The target is an HTH AraC/XylS-type domain-containing protein from a Lachnospiraceae bacterium, possibly shown as a single domain: MQEDDLKESPGMIRREVYEAHRYITEHFMEPLTWENVADHIGLSGNYLRSLYMEVYAESLSHTITDCRMRFAARLLVTTTRQVQEIGDEAMFGDTAYFCRKFKAWYGMTPTQYRKKYSCVGNCENFVERIRAAGEE

The starting design is a 90-residue minibinder: MSLEEAASRLAEAVKRGASYSELVRLAREFLEAAKELYERGELTPKEAGEVLAKAPGMNEEEAEVLMEGALEHGEDEEEFVEDLRRLLRQ

Computed backbone of the complex, before any changes:
């Protein structure tokens, strides 16, 4: 591990971190943990976590949850699927917890989110409405 | 140290902008105490959230969600700190 650090440029180290992020975006719908990601990348877990925080300013675990939340939010707006089904697909095994976590993440429940953003327009306007509302 | 004291120290550290490593250390101390009580059946996520919510600016529902994640859903100290900072943001 230290041997790789001594021999590699900062750009190569960032490549492994970018690959970790890409891996998360491709596998968040599976039982994924920061340990799994580190194993895939071939770095020690603590080393990857440190590098990841430097590049992304968030933990690997936070990125996994964020991917799952964004996926759930997209399904709420673009489909009529039940909240329970969306939560299950986003890897939340408890619908009540999913709803509470979603509310903590977005400031409103999945049902409220669907009502507010499943709009007369189409999905192309969704991002613009969030930005115009100053949701961030 | 009591759970309440650990929670207070953590919340104060977030408010004063303590370093990430200090926040993770304080969170680990708080969560280890909470997990010990939880595993013995002496604490629920709701009760742990009530302790955490004594910090100014955090409601009990949001605090309960944080504790539920950490105690029952395997969320780690780093994710906990990140969520806590977001919930206590000025």
């Amino acid at each position: 591990m230290q041997e790789d650090d001594l021999k590699e440029s900062p750009g190569m180290i960032r490549r492994e971190v970018y690959e970790a992020h890409r891996y998360i975006t491709e596998h968040f719908m599976e039982p994924l943990t920061w340990e799994n990601v580190a194993d895939h990348i071939g770095l020690s877990g603590n080393y990857l976590r440190s590098l990841y925080m430097e590049v992304y300013a968030e933990s690997l675990s936070h990125t996994i949850t964020d991917c799952r939340m964004r996926f759930a939010a997209r399904l709420l707006v673009t489909t009529t699927r039940q909240v329970q089904e969306i939560g299950d697909e986003a890897m939340f095994g408890d619908t009540a917890y999913f709803c509470r976590k979603f509310k903590a993440w977005y400031g409103m429940t999945p049902t409220q989110y669907r009502k507010k953003y499943s709009c007369v327009g189409n999905c192309e306007n969704f991002v613009e409405r969030i930005r115009a509302a100053g949701e961030e | 140290m009591s759970l309440e004291e650990a929670a207070s120290r953590l919340a104060e550290a977030v408010k004063r902008g303590a370093s990430y490593s200090e926040l993770v250390r304080l969170a680990r101390e708080f969560l280890e105490a909470a997990k010990e009580l939880y595993e013995r059946g002496e604490l629920t996520p709701k009760e742990a959230g009530e302790v955490l919510a004594k910090a100014p600016g955090m409601n009990e529902e949001e605090a309960e969600v944080l504790m539920e994640g950490a105690l029952e859903h395997g969320e780690d100290e780093e994710e906990f700190v990140e969520d806590l900072r977001r919930l206590l943001r000025q």

The site combines basic target side chains (R49, R100, K101), polar ones (S59, S61, H62, T65) and packing surfaces at M53 and Y97. The binder meets it with Y20 in helix 2 and a largely acidic stretch spanning helix 4, a loop and helix 5. All structures and binding outcomes here are computed, with no affinity measurements behind them. Mutations are in the binder, and each variant is compared with its parent, the best design up to that point.

The predicted outcome of E79W for engagement of the target is a large loss. In the parent, E79 in helix 5 packs against target S61 and hydrogen-bonds to target T65. The variant cannot be placed reliably, perhaps because the bulky indole fits poorly into this polar spot.

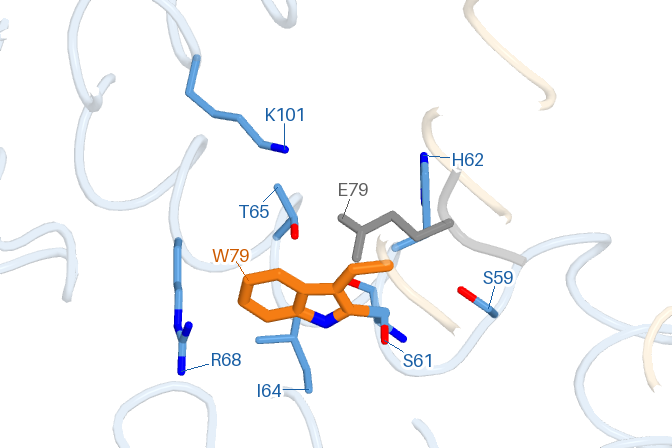
E79W near target S61, H62 and T65, with the old side chain gray, the new one orange and target residues blue. Only one of the repeated predictions is pictured each time, with dashes for its possible hydrogen bonds; the text goes by what most predictions agree on, which may be fewer bonds.

For E68I, we expect weaker binding than the parent's. E68, in helix 4, lies against target Y97 and forms a salt bridge with target R100, although it also sits near the acidic target D94. Isoleucine keeps only the Y97 contact. Binder E79 gains a salt bridge to target K101 while binder V65 leaves that lysine, and the exchange apparently fails to make up for the lost R100 pairing.

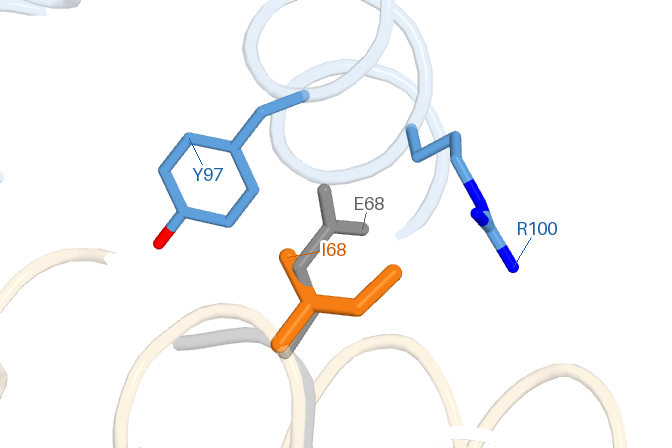
E68I with target Y97 and R100.

With D76S, predicted binding suffers severely. The loop residue D76 hydrogen-bonds to target S61, and with serine there the complex has no dependable model. Serine can also hydrogen-bond, so the reach or charge of aspartate probably matters.

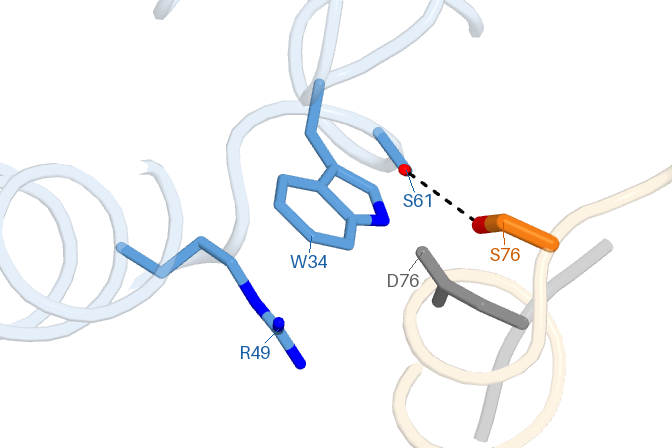
D76S with target W34, R49 and S61.

The affinity prediction for E68K is a decline from the parent. Lysine gives up both the Y97 packing and the R100 salt bridge, and places a positive charge beside that target arginine. Repulsion where there was attraction is a likely cause.

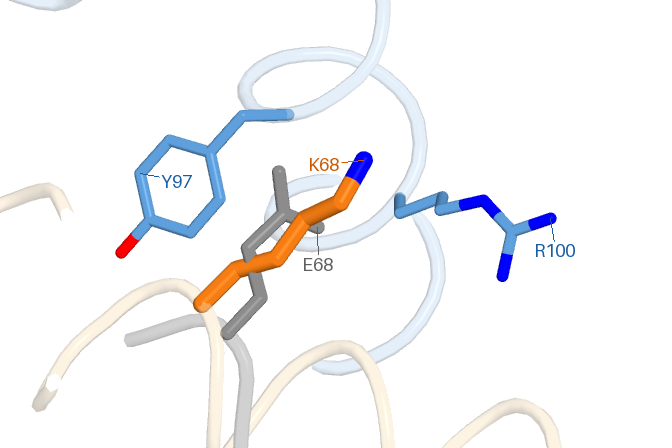
E68K with target Y97 and R100.

The modelled outcome of Y20F is an improvement. Both rings pack against target M53 from helix 2, and binder E82 loses its hydrogen bond to target H62, so the contacts do not explain the gain. A ring without a hydroxyl may simply suit the nonpolar methionine better. Y20F is carried forward.

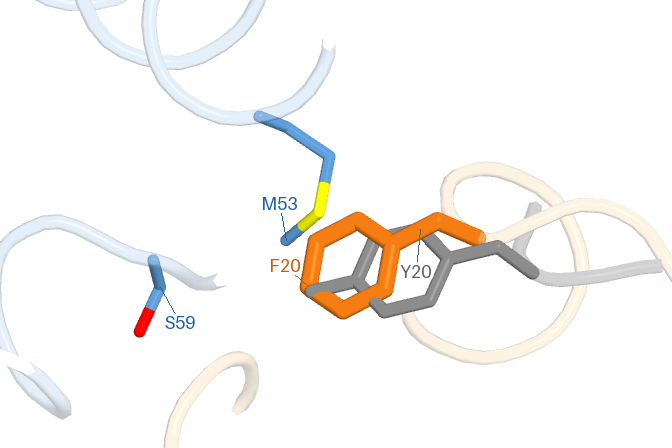
Y20F with target M53 and S59.

For the variant combining E61Q, E78D and R86S, we expect weaker binding than the parent's. In helix 5, D78 retains the salt bridge to target R49 and the contact with target S59, but no longer packs along the arginine. Binder E61 only grazed target K103, as binder R86 did target H62, A104 and W105, and neither replacement makes a lasting contact. Binder R28 also comes near the like charge of R49. No single mutation can be blamed.

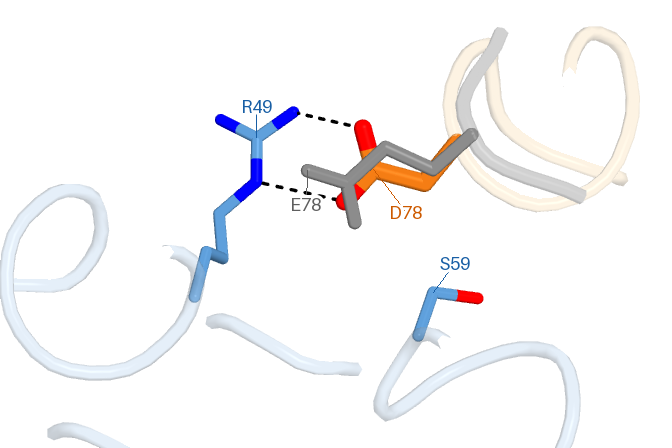
E78D with target R49 and S59.

With F20I, predicted binding falls sharply. Isoleucine loses the contact with target M53, and the return of the hydrogen bond from binder E82 to target H62 does not compensate. Hydrophobicity alone seems insufficient, since both aromatic residues reach the methionine and the shorter, branched one does not.

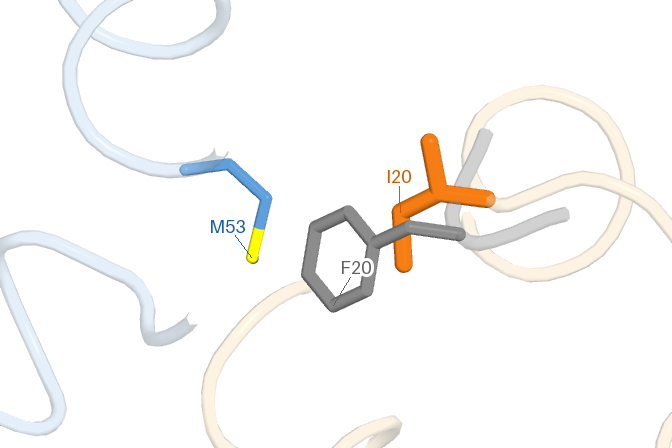
F20I with target M53.

The affinity prediction for H73L, E78I and R86K together is a steep decline. The parent's loop residue H73 rests on target D94 and Y97, E78 pairs with target R49, and R86 is peripheral. The variant yields no trustworthy arrangement, so the individual effects cannot be separated.

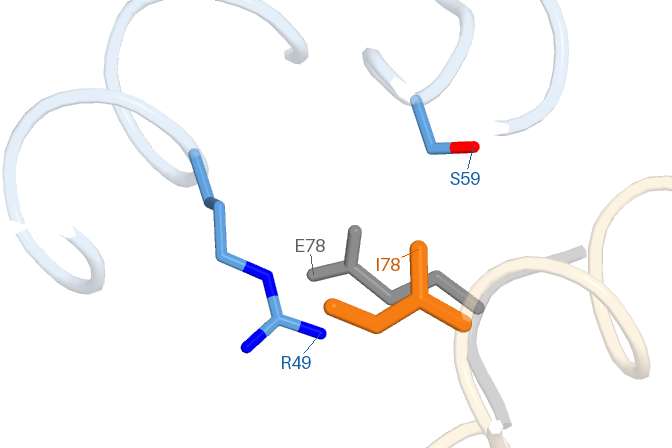
E78I with target R49 and S59, the variant overlaid on the earlier design's pose.

The computed outcome of E68W is a loss. Tryptophan spreads across target A96, Y97 and R100 but cannot form the salt bridge. Together with the isoleucine and lysine results, this suggests that negative charge is worth more here than added surface.

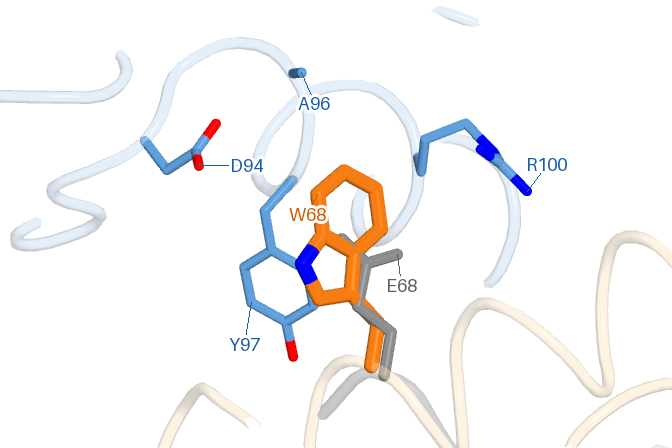
E68W with target D94, A96, Y97 and R100.

For E78S, we expect much weaker binding than the parent's. Glutamate packs against target R49 and S59 and pairs with the arginine, whereas serine hardly reaches either. New polar contacts from binder E79 and E82 do not rescue it. The position appears to need a side chain large enough to span the gap.

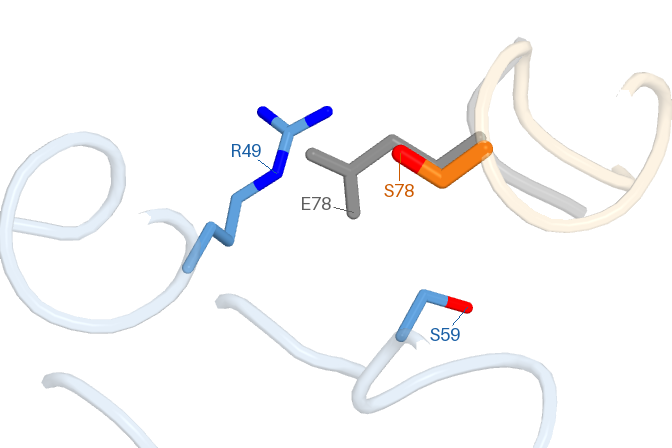
E78S with target R49 and S59.

With G69D, E78D and E82F combined, predicted binding suffers heavily. G69 in helix 4 only brushes target Y97. E82 in helix 5, however, packs against target E58, S59 and H62 and hydrogen-bonds to both the backbone and side chain of S59, which phenylalanine cannot do. No reliable complex emerges, and shortening E78 beside target R49 or adding an acid at position 69 may also contribute.

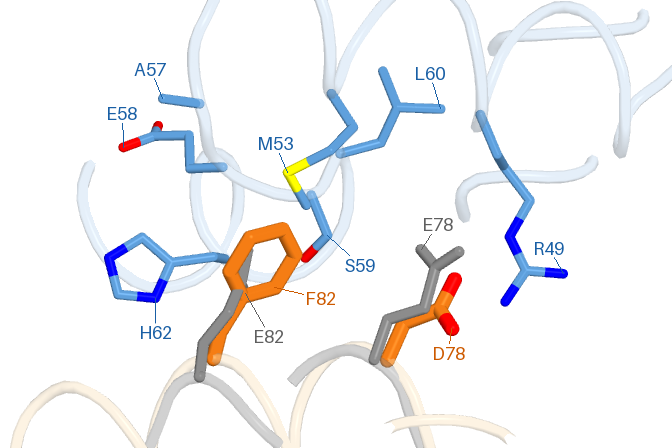
E82F and E78D near target R49, E58, S59 and H62, the variant overlaid on the earlier design's pose.

The affinity prediction for E82A is a large decline. Alanine still touches target H62 but gives up target E58 and all bonding to target S59. Binder E79 gains the salt bridge to target K101 and slips off target S61. As a single mutation, this points to the S59 hydrogen bonds as a likely anchor.

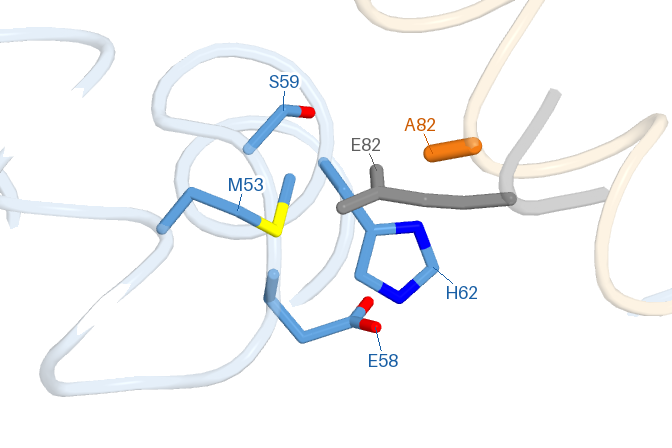
E82A with target E58, S59 and H62.

The predicted outcome of E79R, E82M and R86E together is a large loss. These helix 5 mutations remove the carboxylates that bond to target T65 and S59 and reverse the charge of the peripheral R86. An arginine near target K101 could also be unfavorable, but the variant's placement is too uncertain to tell.

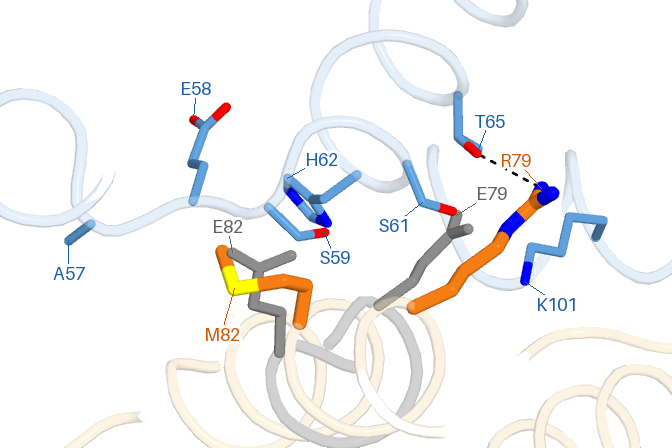
E79R and E82M near target S59, H62, T65 and K101.

For the variant with E68D, E79M and E82R, we expect weaker binding than the parent's. D68 preserves the contacts with target Y97 and R100. M79 trades the hydrogen bond to target T65 for packing against target S61, H62, T65 and W105. R82 abandons the glutamate's contacts and bonds to the backbone of target A57, while binder D76 picks up target S59. This rearranged network seems an incomplete substitute, though each mutation's share is unknown.

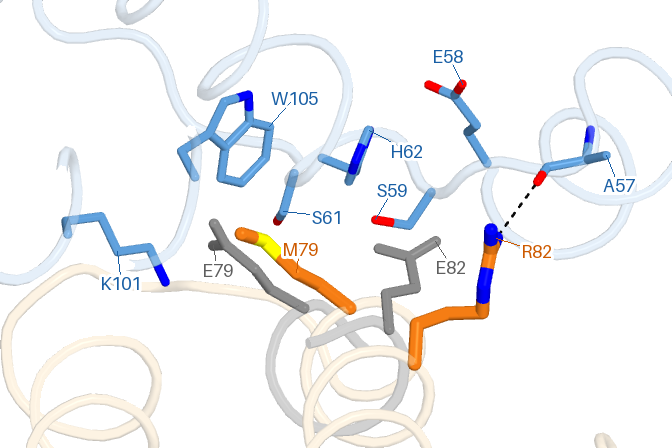
E79M and E82R near target A57, S59, S61, H62 and W105.

With P56V, predicted binding improves. Neither residue at this helix 3 position makes a lasting contact with the target. Elsewhere, binder R86 gains a hydrogen bond to the backbone of target A104, and binder E78 stops packing along target R49 while keeping its salt bridge. The effect is presumably indirect, perhaps because replacing proline lets the helix settle differently. P56V joins Y20F in the parent.

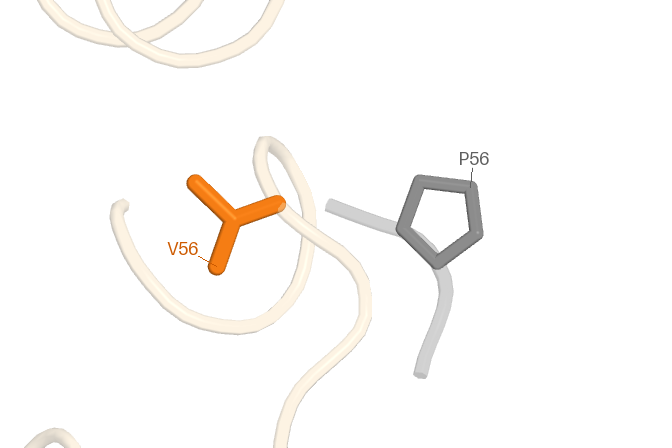
P56V, with the old binder overlaid on the new pose and no target residue close enough to draw.

The affinity prediction for H73W shows essentially no departure from the parent. Tryptophan keeps the histidine's packing against target D94 and Y97 and extends to target G93. The loop evidently has room for a larger ring but gains little from it, and H73 is retained.

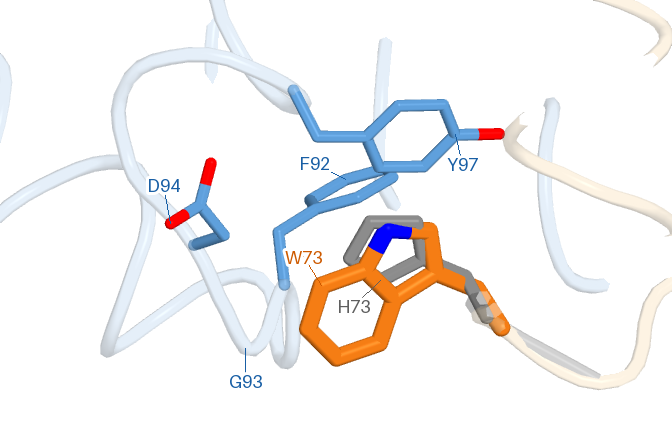
H73W with target G93, D94 and Y97.

The modelled outcome of E82F alone is a large loss. The ring packs against target E58 and H62 but loses target S59 entirely, even as binder E79 gains a contact with H62. Small and large nonpolar residues thus both fare badly here, which supports a need for hydrogen bonding to S59.

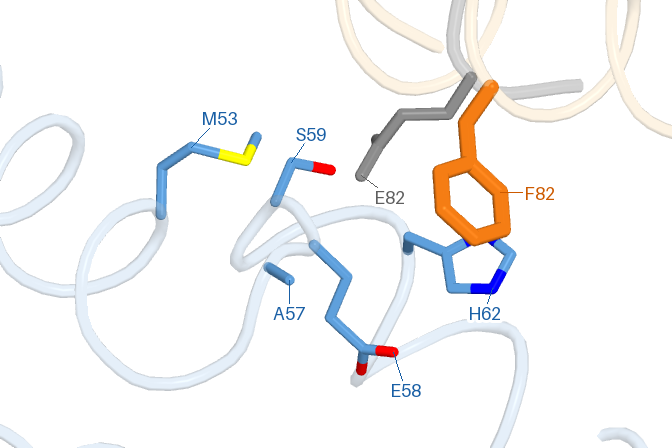
E82F with target E58, S59 and H62.

For E68R, E75A and E78D together, we expect far weaker binding than the parent's. R68 loses the salt bridge to target R100 and only skims target D94 and Y97. In the loop, A75 forfeits a hydrogen bond to Y97 and a salt bridge to target K101. D78 keeps the parent's contacts, so the other mutations are the likelier causes, although none is isolated. Binder R86 also loses its bond to target A104.

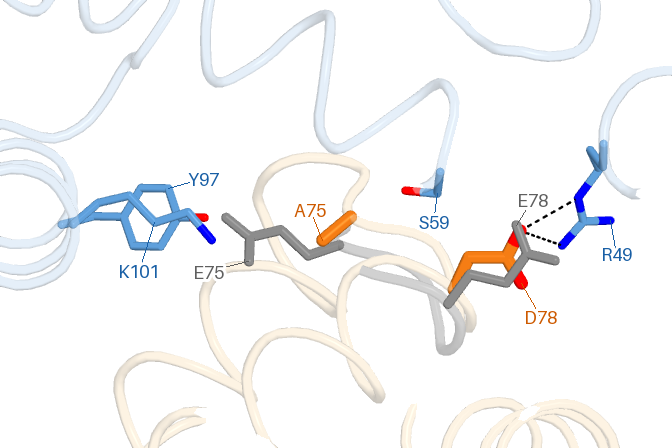
E78D and E75A with target R49, S59, Y97 and K101.

With Y38H, E62N and E78Y combined, predicted binding improves. Binder positions 38 (helix 2) and 62 (helix 4) have no lasting target contact before or after. Y78 gives up the salt bridge but packs against target R49, M53 and S59, while binder E77 takes over the pairing with R49 and binder E79 pairs with target K101. An aromatic ring plausibly suits the arginine and methionine when a neighbor supplies the charge, but the gain belongs to the set as a whole. All three mutations are kept.

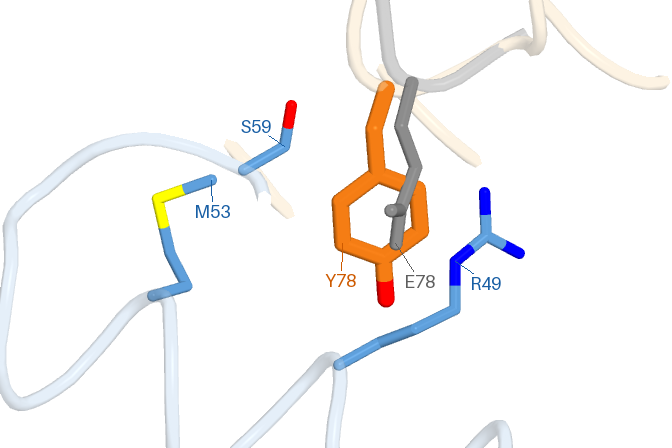
E78Y with target R49, M53 and S59.

The best design carries Y20F, Y38H, P56V, E62N and E78Y. Its interface is modelled with confidence, and it is predicted to bind far better than the starting design: MSLEEAASRLAEAVKRGASFSELVRLAREFLEAAKELHERGELTPKEAGEVLAKAVGMNEENAEVLMEGALEHGEDEYEFVEDLRRLLRQ

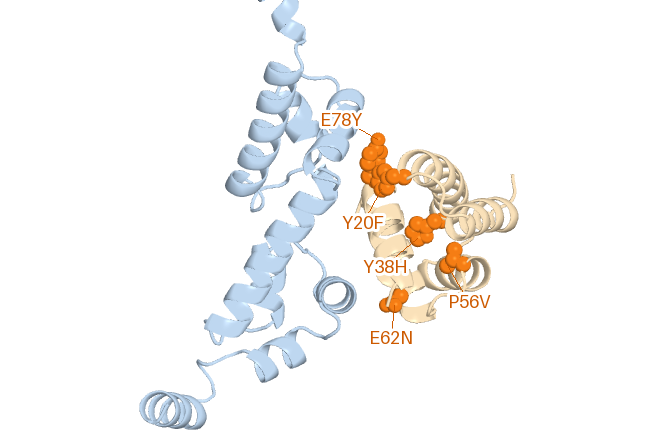
The final complex, with the target pale blue, the binder pale orange and side chains that differ from the start as orange spheres.

For this target, the predictions favor an acidic binder face with aromatic packing at target M53. Binder E82 appears to anchor target S59, and binder D76 and E79 hydrogen-bond to target S61 and T65. An acid at binder position 68 pairs with target R100, while binder E75, E79 and D83 meet target K101. Position 20 does best with phenylalanine. Position 78 seems to need reach toward target R49, supplied by glutamate or, in the best design, by tyrosine with acids nearby. Position 73 accepts histidine or tryptophan, and valine is preferred to proline at 56, away from the interface.

The predictions disfavor serine at 76 or 78, isoleucine at 20, tryptophan at 79, nonpolar residues at 68 or 82, and a positive charge facing target R100. Extra packing is not expected to repay the loss of a salt bridge or hydrogen bond that no neighbor replaces.